The target is a GYD domain-containing protein from Chloroflexota. Its binding site is a mostly helical surface, with a few loop residues, that mixes nonpolar and charged side chains. The binder is a nanobody, numbered sequentially along its chain.

Target sequence: MPKYVTLFNFTSQGITEVKTSPGRMKAAKEGIEALGGTMTEFLVTMGRYDGVVSYELPDDETAAMFLLKTGALGFVSTETMRAFDVDEFEGITDKI

Starting nanobody: QVQLVESGGGLVQAGGSLRLSCAASGRTDSIVAMGWFRQAPGKEREFVAAINLLYDKPYYADSVKGRFTISRDNAKNTVYLQMNSLKPEDTAVYYCAALDFYRDSYGNPQMEVYWGQGTQVTVSS

Co-folded model of the target and the binder:
């Protein structure tokens, strides 16, 4: 199943309503699960980014839809990367 | 508001089959996915199967792949779980879930997952 890493920052609205963000994080986990995926890690961070989310979704179209729909909520801005674990990456390098 | 009603649970012998149904009612036109989860006594709830309603694509947990089939009837806002080759370890309460992205009465976008009350499936050996 395709893996993704999303770095996020709270928007102005997101930080103004930060006390409700744990509930939105729970809803995002449940939403990923309802799409047949898994959230493997969710960390709130300090520094340049406000958090990092590692997750799996069945395909890129599902991931794009979820990212667009959640982005339209207006609480976070995101940078998303398609990711490969060490075994998956070894499979890629074995073919070049 | 979206309500989910599960049906079709019951007692069945190992190797048997059951078909679960989940009917969605209320504001259903913005639901993007529906799925099935299960919880056995003393265990955490686990994913079973889901269908992406926008792309008509099903997904399964490894433990049920090849035995269970999720399907839908768009006209009735209903999803089905055909469970074949049932095992005692499939015994659980099965919950339906729906992922909804809608606008509230103020026009603000919202994301919500709705849950049914569950239906008991018991597989005897």
């Amino acid at each position: 199943m395709p893996k993704y890493v999303t770095l996020f920052n709270f928007t102005s609205q997101g930080i103004t309503e930060v006390k409700t963000s744990p509930g939105r994080m729970k809803a995002a986990k449940e939403g990923i699960e309802a799409l047949g995926g898994t959230m493997t890690e969710f960390l709130v961070t300090m520094g340049r980014y406000d958090g990092v989310v590692s997750y799996e979704l069945p395909d890129d179209e599902t991931a794009a839809m979820f990212l667009l729909k959640t982005g339209a909520l207006g609480f976070v801005s995101t940078e998303t990367m398609r990711a490969f674990d060490v075994d998956e990456f070894e499979g890629i390098t074995d073919k070049i | 508001q979206v309500q989910l009603v599960e049906s079709g649970g019951g007692l069945v012998q190992a190797g048997g089959s059951l078909r679960l149904s989940c009917a969605a009612s209320g504001r259903t036109d913005s639901i993007v996915a529906m799925g099935w989860f299960r919880q056995a006594p003393g265990k955490e709830r686990e994913f079973v199967a889901a269908i992406n309603l926008l792309y008509d694509k099903p997904y399964y947990a490894d433990s049920v792949k090849g035995r269970f089939t999720i399907s839908r009837d768009n006209a009735k806002n209903t999803v089905y779980l055909q469970m074949n080759s049932l095992k005692p370890e499939d015994t659980a309460v099965y919950y339906c879930a729906a992922l909804d992205f809608y606008r509230d009465s103020y026009g603000n976008p919202q994301m919500e997952v709705y849950w049914g009350q569950g239906t008991q499936v018991t597989v005897s050996s």

All structures and outcomes here are computed rather than measured, with each mutation's effect inferred from how favorably a prediction rates the interface.

At the start, the binder's CDR3 loop lays L99 against target G31 and L35, F101 against F66, K69 and T70, and M111 against A27, A28, F66, T70 and L73. In CDR2, K57 forms a salt bridge with target D59. Each step mutates the current lead, initially this starting design, and is compared with it.

We begin with K57N + F101N, which is predicted to bind far more weakly. No reliable binding pose emerges. Asparagine lacks both the charge K57 offers target D59 and the ring F101 sets against F66, so either mutation could be responsible.

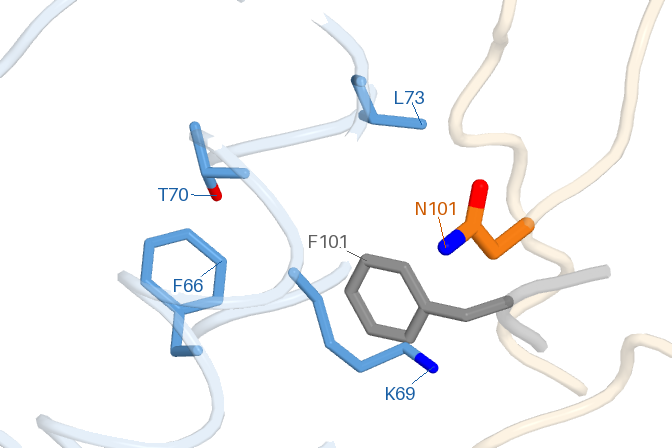
F101N is shown with target F66, K69, T70 and L73, with the old side chain in gray, the new one in orange and target residues in blue. In every panel, a dashed line is a polar contact in that particular model; the text follows the consensus of the predictions, so the two can differ.

F101->Y alone is a large predicted loss. The model cannot place this variant with confidence, although only a hydroxyl has been added. The space by target F66, K69 and T70 may be too tight or too nonpolar for it.

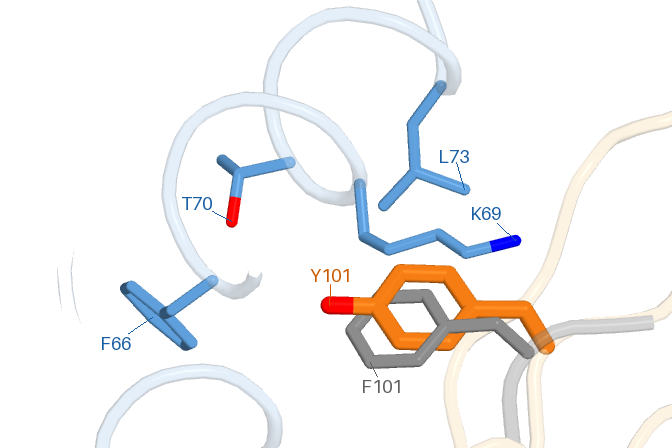
F101Y is shown with target F66, K69, T70 and L73.

A50->N + L54->N + Y55->T + L99->I is predicted to be very harmful, and leaves the pose uncertain. The CDR2 mutations put small polar groups where binder L54 meets target M65 and Y55 meets E61. Isoleucine keeps position 99 nonpolar but branches closer to the backbone. Their effects cannot be separated.

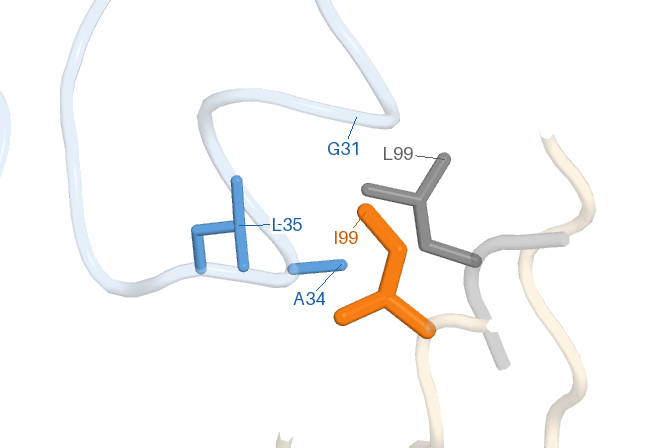
L99I is shown with target G31, A34 and L35.

With A33->L + F101->M, predicted binding is again much weaker, and no dependable complex forms. In CDR1, leucine may crowd target L35, which alanine already touches. Methionine preserves the oily character of position 101 but not its flat, rigid shape.

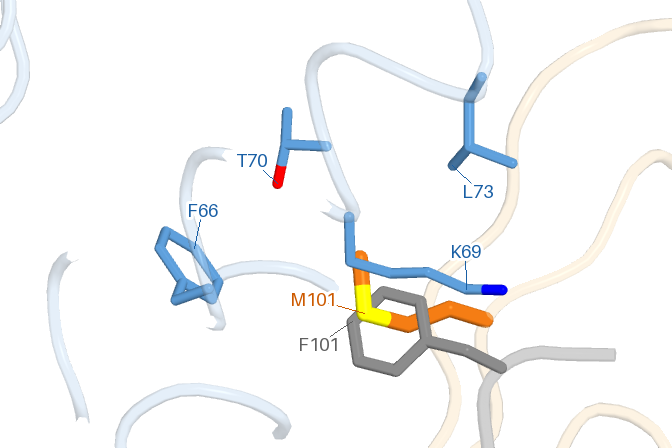
F101M is shown with target F66, K69, T70 and L73.

N52->S + L99->P brings a large predicted loss, with no trustworthy pose. Binder N52 only brushes the target, whereas L99 sits against G31 and L35. Proline, which shortens the side chain and constrains the backbone, is the likelier cause, though it is not tested alone.

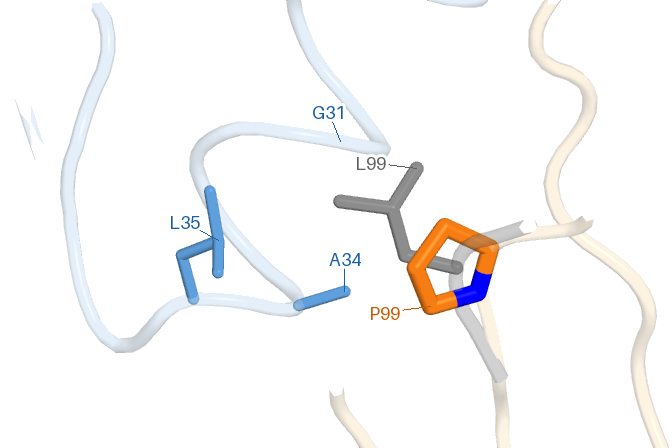
L99P, overlaid on the earlier design's pose, is shown with target G31, A34 and L35.

L54->M + L99->T is also predicted to bind far more weakly, its placement unresolved. Methionine is a mild substitution beside target M65, but threonine offers L35 a shorter, more polar partner. Leucine's particular shape may matter at position 99. The starting design remains the current lead.

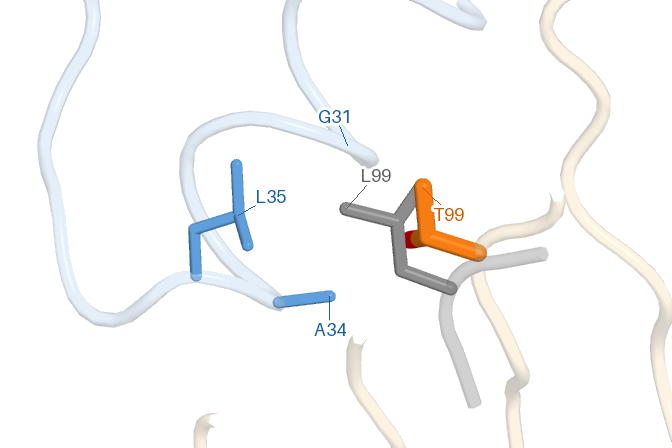
L99T is shown with target G31, A34 and L35.

A50->S + N108->R is predicted to bind more tightly. Where alanine only grazes target A34, L35 and G36, serine donates a hydrogen bond to the backbone of A34. Binder W115 also gains one to target E30. Position 108 in CDR3 makes no stable contact before or after, so serine is the more visible explanation, without being isolated. Both mutations are carried forward.

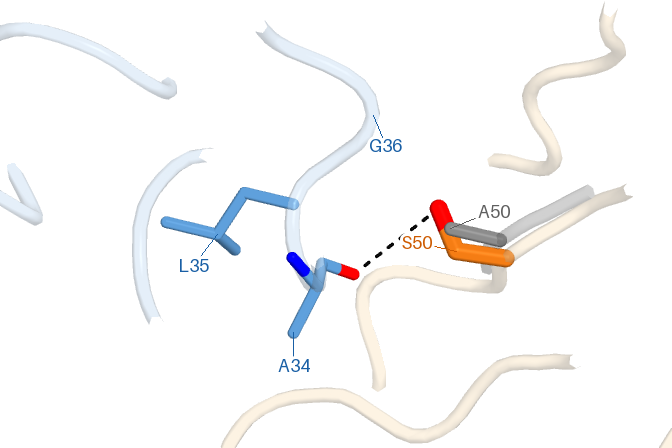
A50S is shown with target A34, L35 and G36.

P109->G, in CDR3, is a predicted gain. Proline's contact with target A72 and L73 gives way to a hydrogen bond between the glycine backbone and target R24. Binder R108 now reaches E17, and F101 shifts from T70 toward L73, while the A33 contact with L35 and the W115 hydrogen bond disappear. Glycine's flexibility plausibly lets the loop settle differently. This variant becomes the current lead.

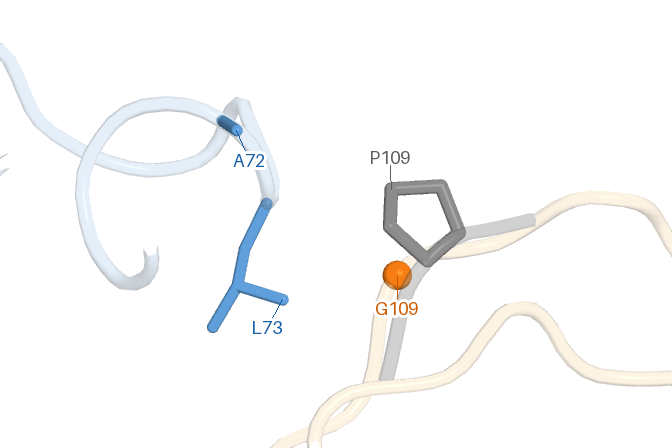
P109G is shown with target A72 and L73.

S50->Y + Y55->T + F101->A + G109->L is predicted to be very harmful. The pose is too uncertain to interpret, but alanine removes the ring that meets target F66, and threonine shortens the reach toward E61 and M65. Two small residues also become bulky.

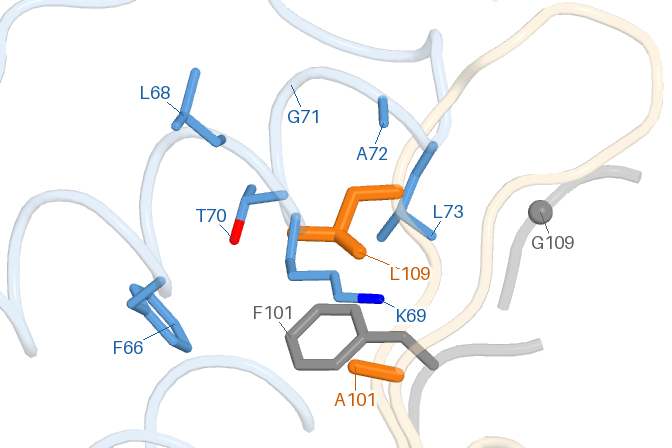
G109L and F101A, overlaid on the earlier design's pose, are shown with target F66, K69, A72, L73 and their neighbors.

For S50->A + Y55->G + G109->P + Q110->Y, the predicted loss is large. Glycine at 55 gives up target E61 and M65. The restored proline touches L73 in place of the R24 hydrogen bond, and binder R108 leaves E17. Positions 50 and 110 stay marginal, and new contacts from binder V32 and F101 evidently do not compensate.

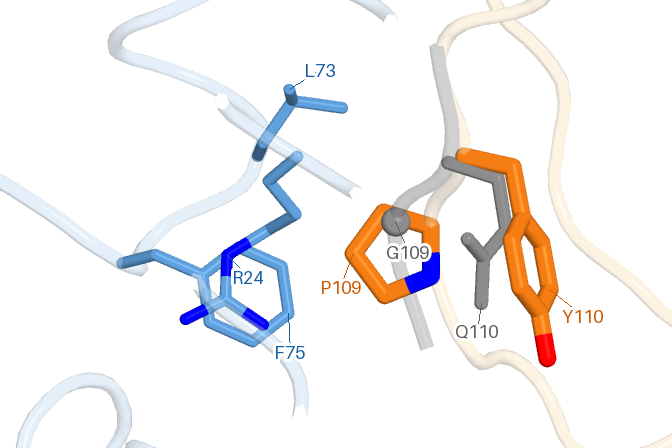
G109P and Q110Y are shown with target R24, L73 and F75.

Y59->G + G109->S is predicted to bind much more weakly. Removing the CDR2 tyrosine uncovers target P58. Serine, small as it is, lies against L73 instead of bonding to R24, and binder R108 loses its salt bridge with E17. The variant gains contacts elsewhere, including a hydrogen bond from N52 to target T62, but is set aside.

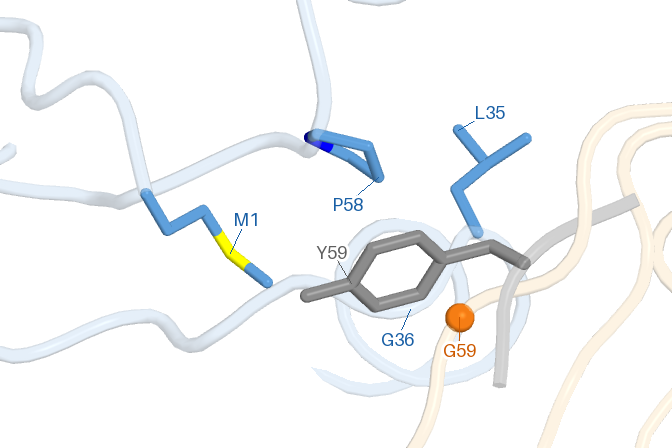
Y59G is shown with target M1, L35, G36 and P58.

L53->F + L54->E + Y55->L + R103->Y is predicted to be helpful. Glutamate at 54 keeps the contact with target M65, and leucine at 55 touches E61 and T62 rather than E61 and M65. Position 53 still makes no lasting contact, and position 103 loses a hydrogen bond to the backbone of A72. These contacts do not clearly explain the gain. All four mutations join the current lead.

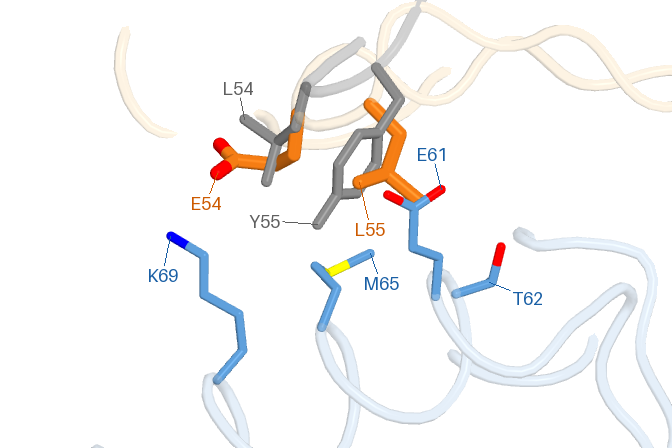
Y55L and L54E are shown with target E61, T62, M65 and K69.

Y59->Q + M111->I is predicted to be harmless, with no clear benefit. Glutamine keeps target P58 but not M1 or G36, and isoleucine keeps A27, F66 and L73 but not A28 or T70. Binder R108 leaves E17 and F75, but also escapes the like charge of R24, and S50 regains its hydrogen bond to A34. These shifts may offset one another. The current lead stays.

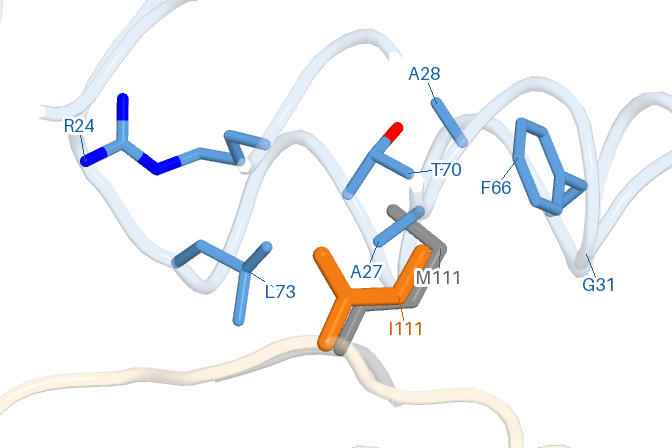
M111I is shown with target A27, A28, F66, T70, L73 and their neighbors.

S50->T + Y59->R + Y103->R + G109->Y is a predicted loss. Threonine bonds to the backbone of target A34 and touches L35, but arginine at 59 retains only P58, and arginine at 103 finds no steady partner. Tyrosine at 109 trades the R24 bond for A72 and L73, while binder R108 leaves E17 and E54 leaves M65. Once more, replacing the glycine accompanies the loss of those R24 and E17 contacts.

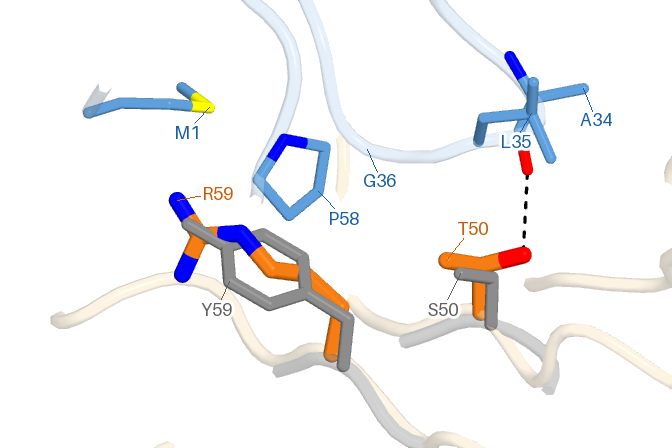
Y59R and S50T are shown with target M1, A34, L35, G36 and P58.

S50->Y by itself is predicted to bind more weakly. The ring makes firmer contact with target L35, yet binder L55 loses T62 and Y59 loses G36. A bulky residue here seems to displace its CDR2 neighbors, so serine is kept.

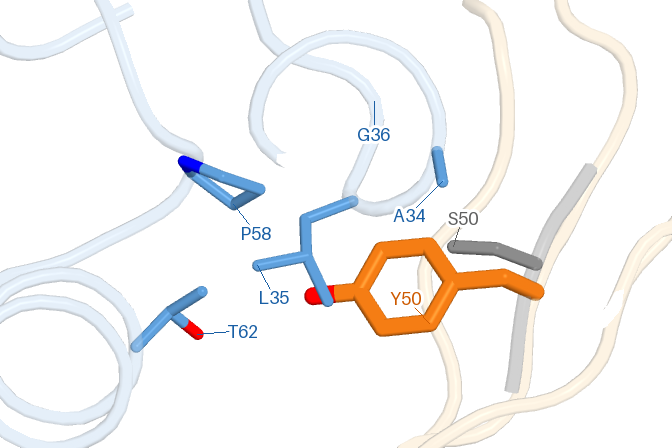
S50Y is shown with target A34, L35, G36, P58 and T62.

S50->D + L55->Y + F101->Y + G109->A is predicted to be very harmful, and yields no credible pose. F101->Y, damaging on its own earlier, is an obvious suspect. Aspartate also brings a charge near the backbone carbonyl of target A34, and alanine may restrict the loop near R24.

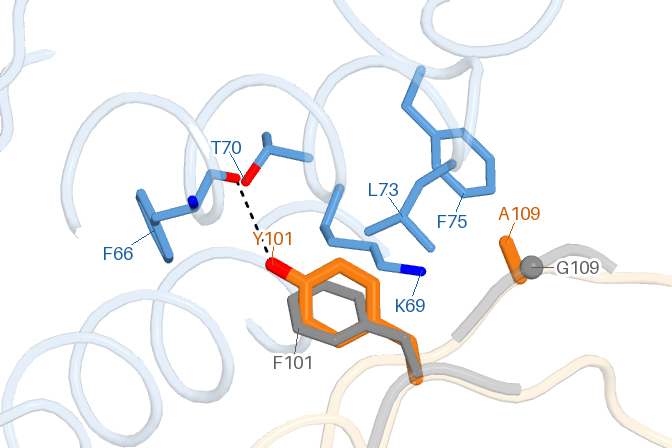
F101Y and G109A are shown with target F66, K69, T70, L73 and F75.

E54->D + K57->Y + F101->A + G109->M gives a large predicted loss, and the model settles on no clear arrangement. Tyrosine cannot replace the salt bridges K57 now makes with target D59 and E61. The ring at 101 and the glycine at 109 vanish too, so no single cause can be assigned.

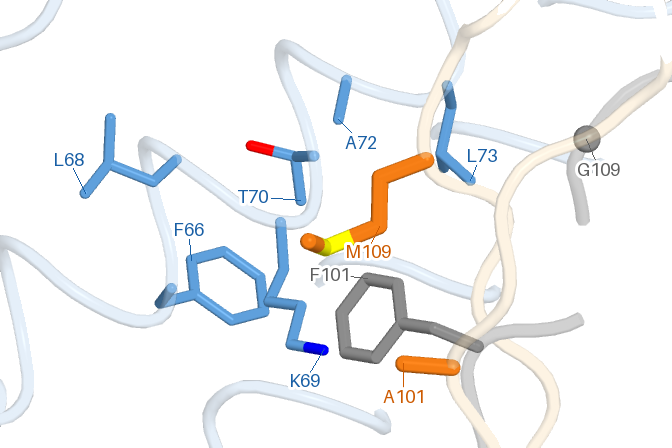
F101A and G109M, overlaid on the earlier design's pose, are shown with target F66, K69, A72, L73 and their neighbors.

The best design overall carries A50->S + L53->F + L54->E + Y55->L + R103->Y + N108->R + P109->G. Its interface is modelled with confidence, and it is predicted to bind far more tightly than the start.

Final nanobody: QVQLVESGGGLVQAGGSLRLSCAASGRTDSIVAMGWFRQAPGKEREFVASINFELDKPYYADSVKGRFTISRDNAKNTVYLQMNSLKPEDTAVYYCAALDFYYDSYGRGQMEVYWGQGTQVTVSS

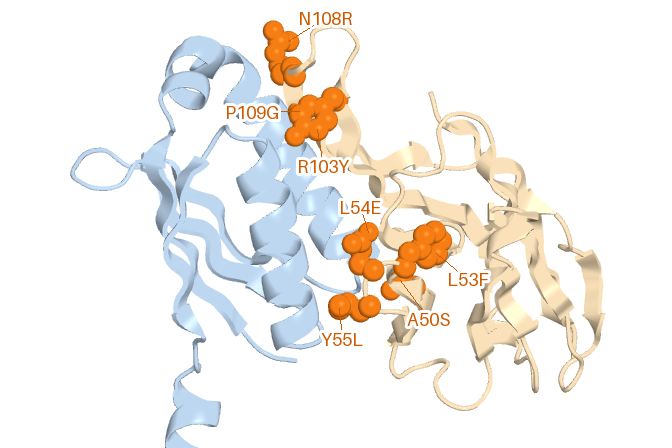
The final complex is shown with the target in pale blue, the binder in pale orange and side chains that differ from the start as orange spheres.

For this target, the predictions favor a nonpolar CDR3 core: phenylalanine at binder position 101 against target F66, K69, T70 and L73, leucine at 99 against G31 and L35, and methionine, or perhaps isoleucine, at 111. They favor glycine at 109, whose backbone meets R24 while binder R108 pairs with E17. In CDR2, they favor a small residue such as serine at 50, glutamate and leucine at 54 and 55 against target M65, E61 and T62, lysine at 57 facing D59 and E61, and a side chain at 59 large enough to cover P58. Framework residues F37 and F47, never mutated, cover target E33, A34 and G36.

The clearest things to avoid, each predicted to weaken binding in a direct comparison, are tyrosine at 101, tyrosine at 50 and proline at 109. Replacing L99 or K57, or cutting 55 or 59 back to glycine, also looks unfavorable, though that evidence comes only from combined mutations.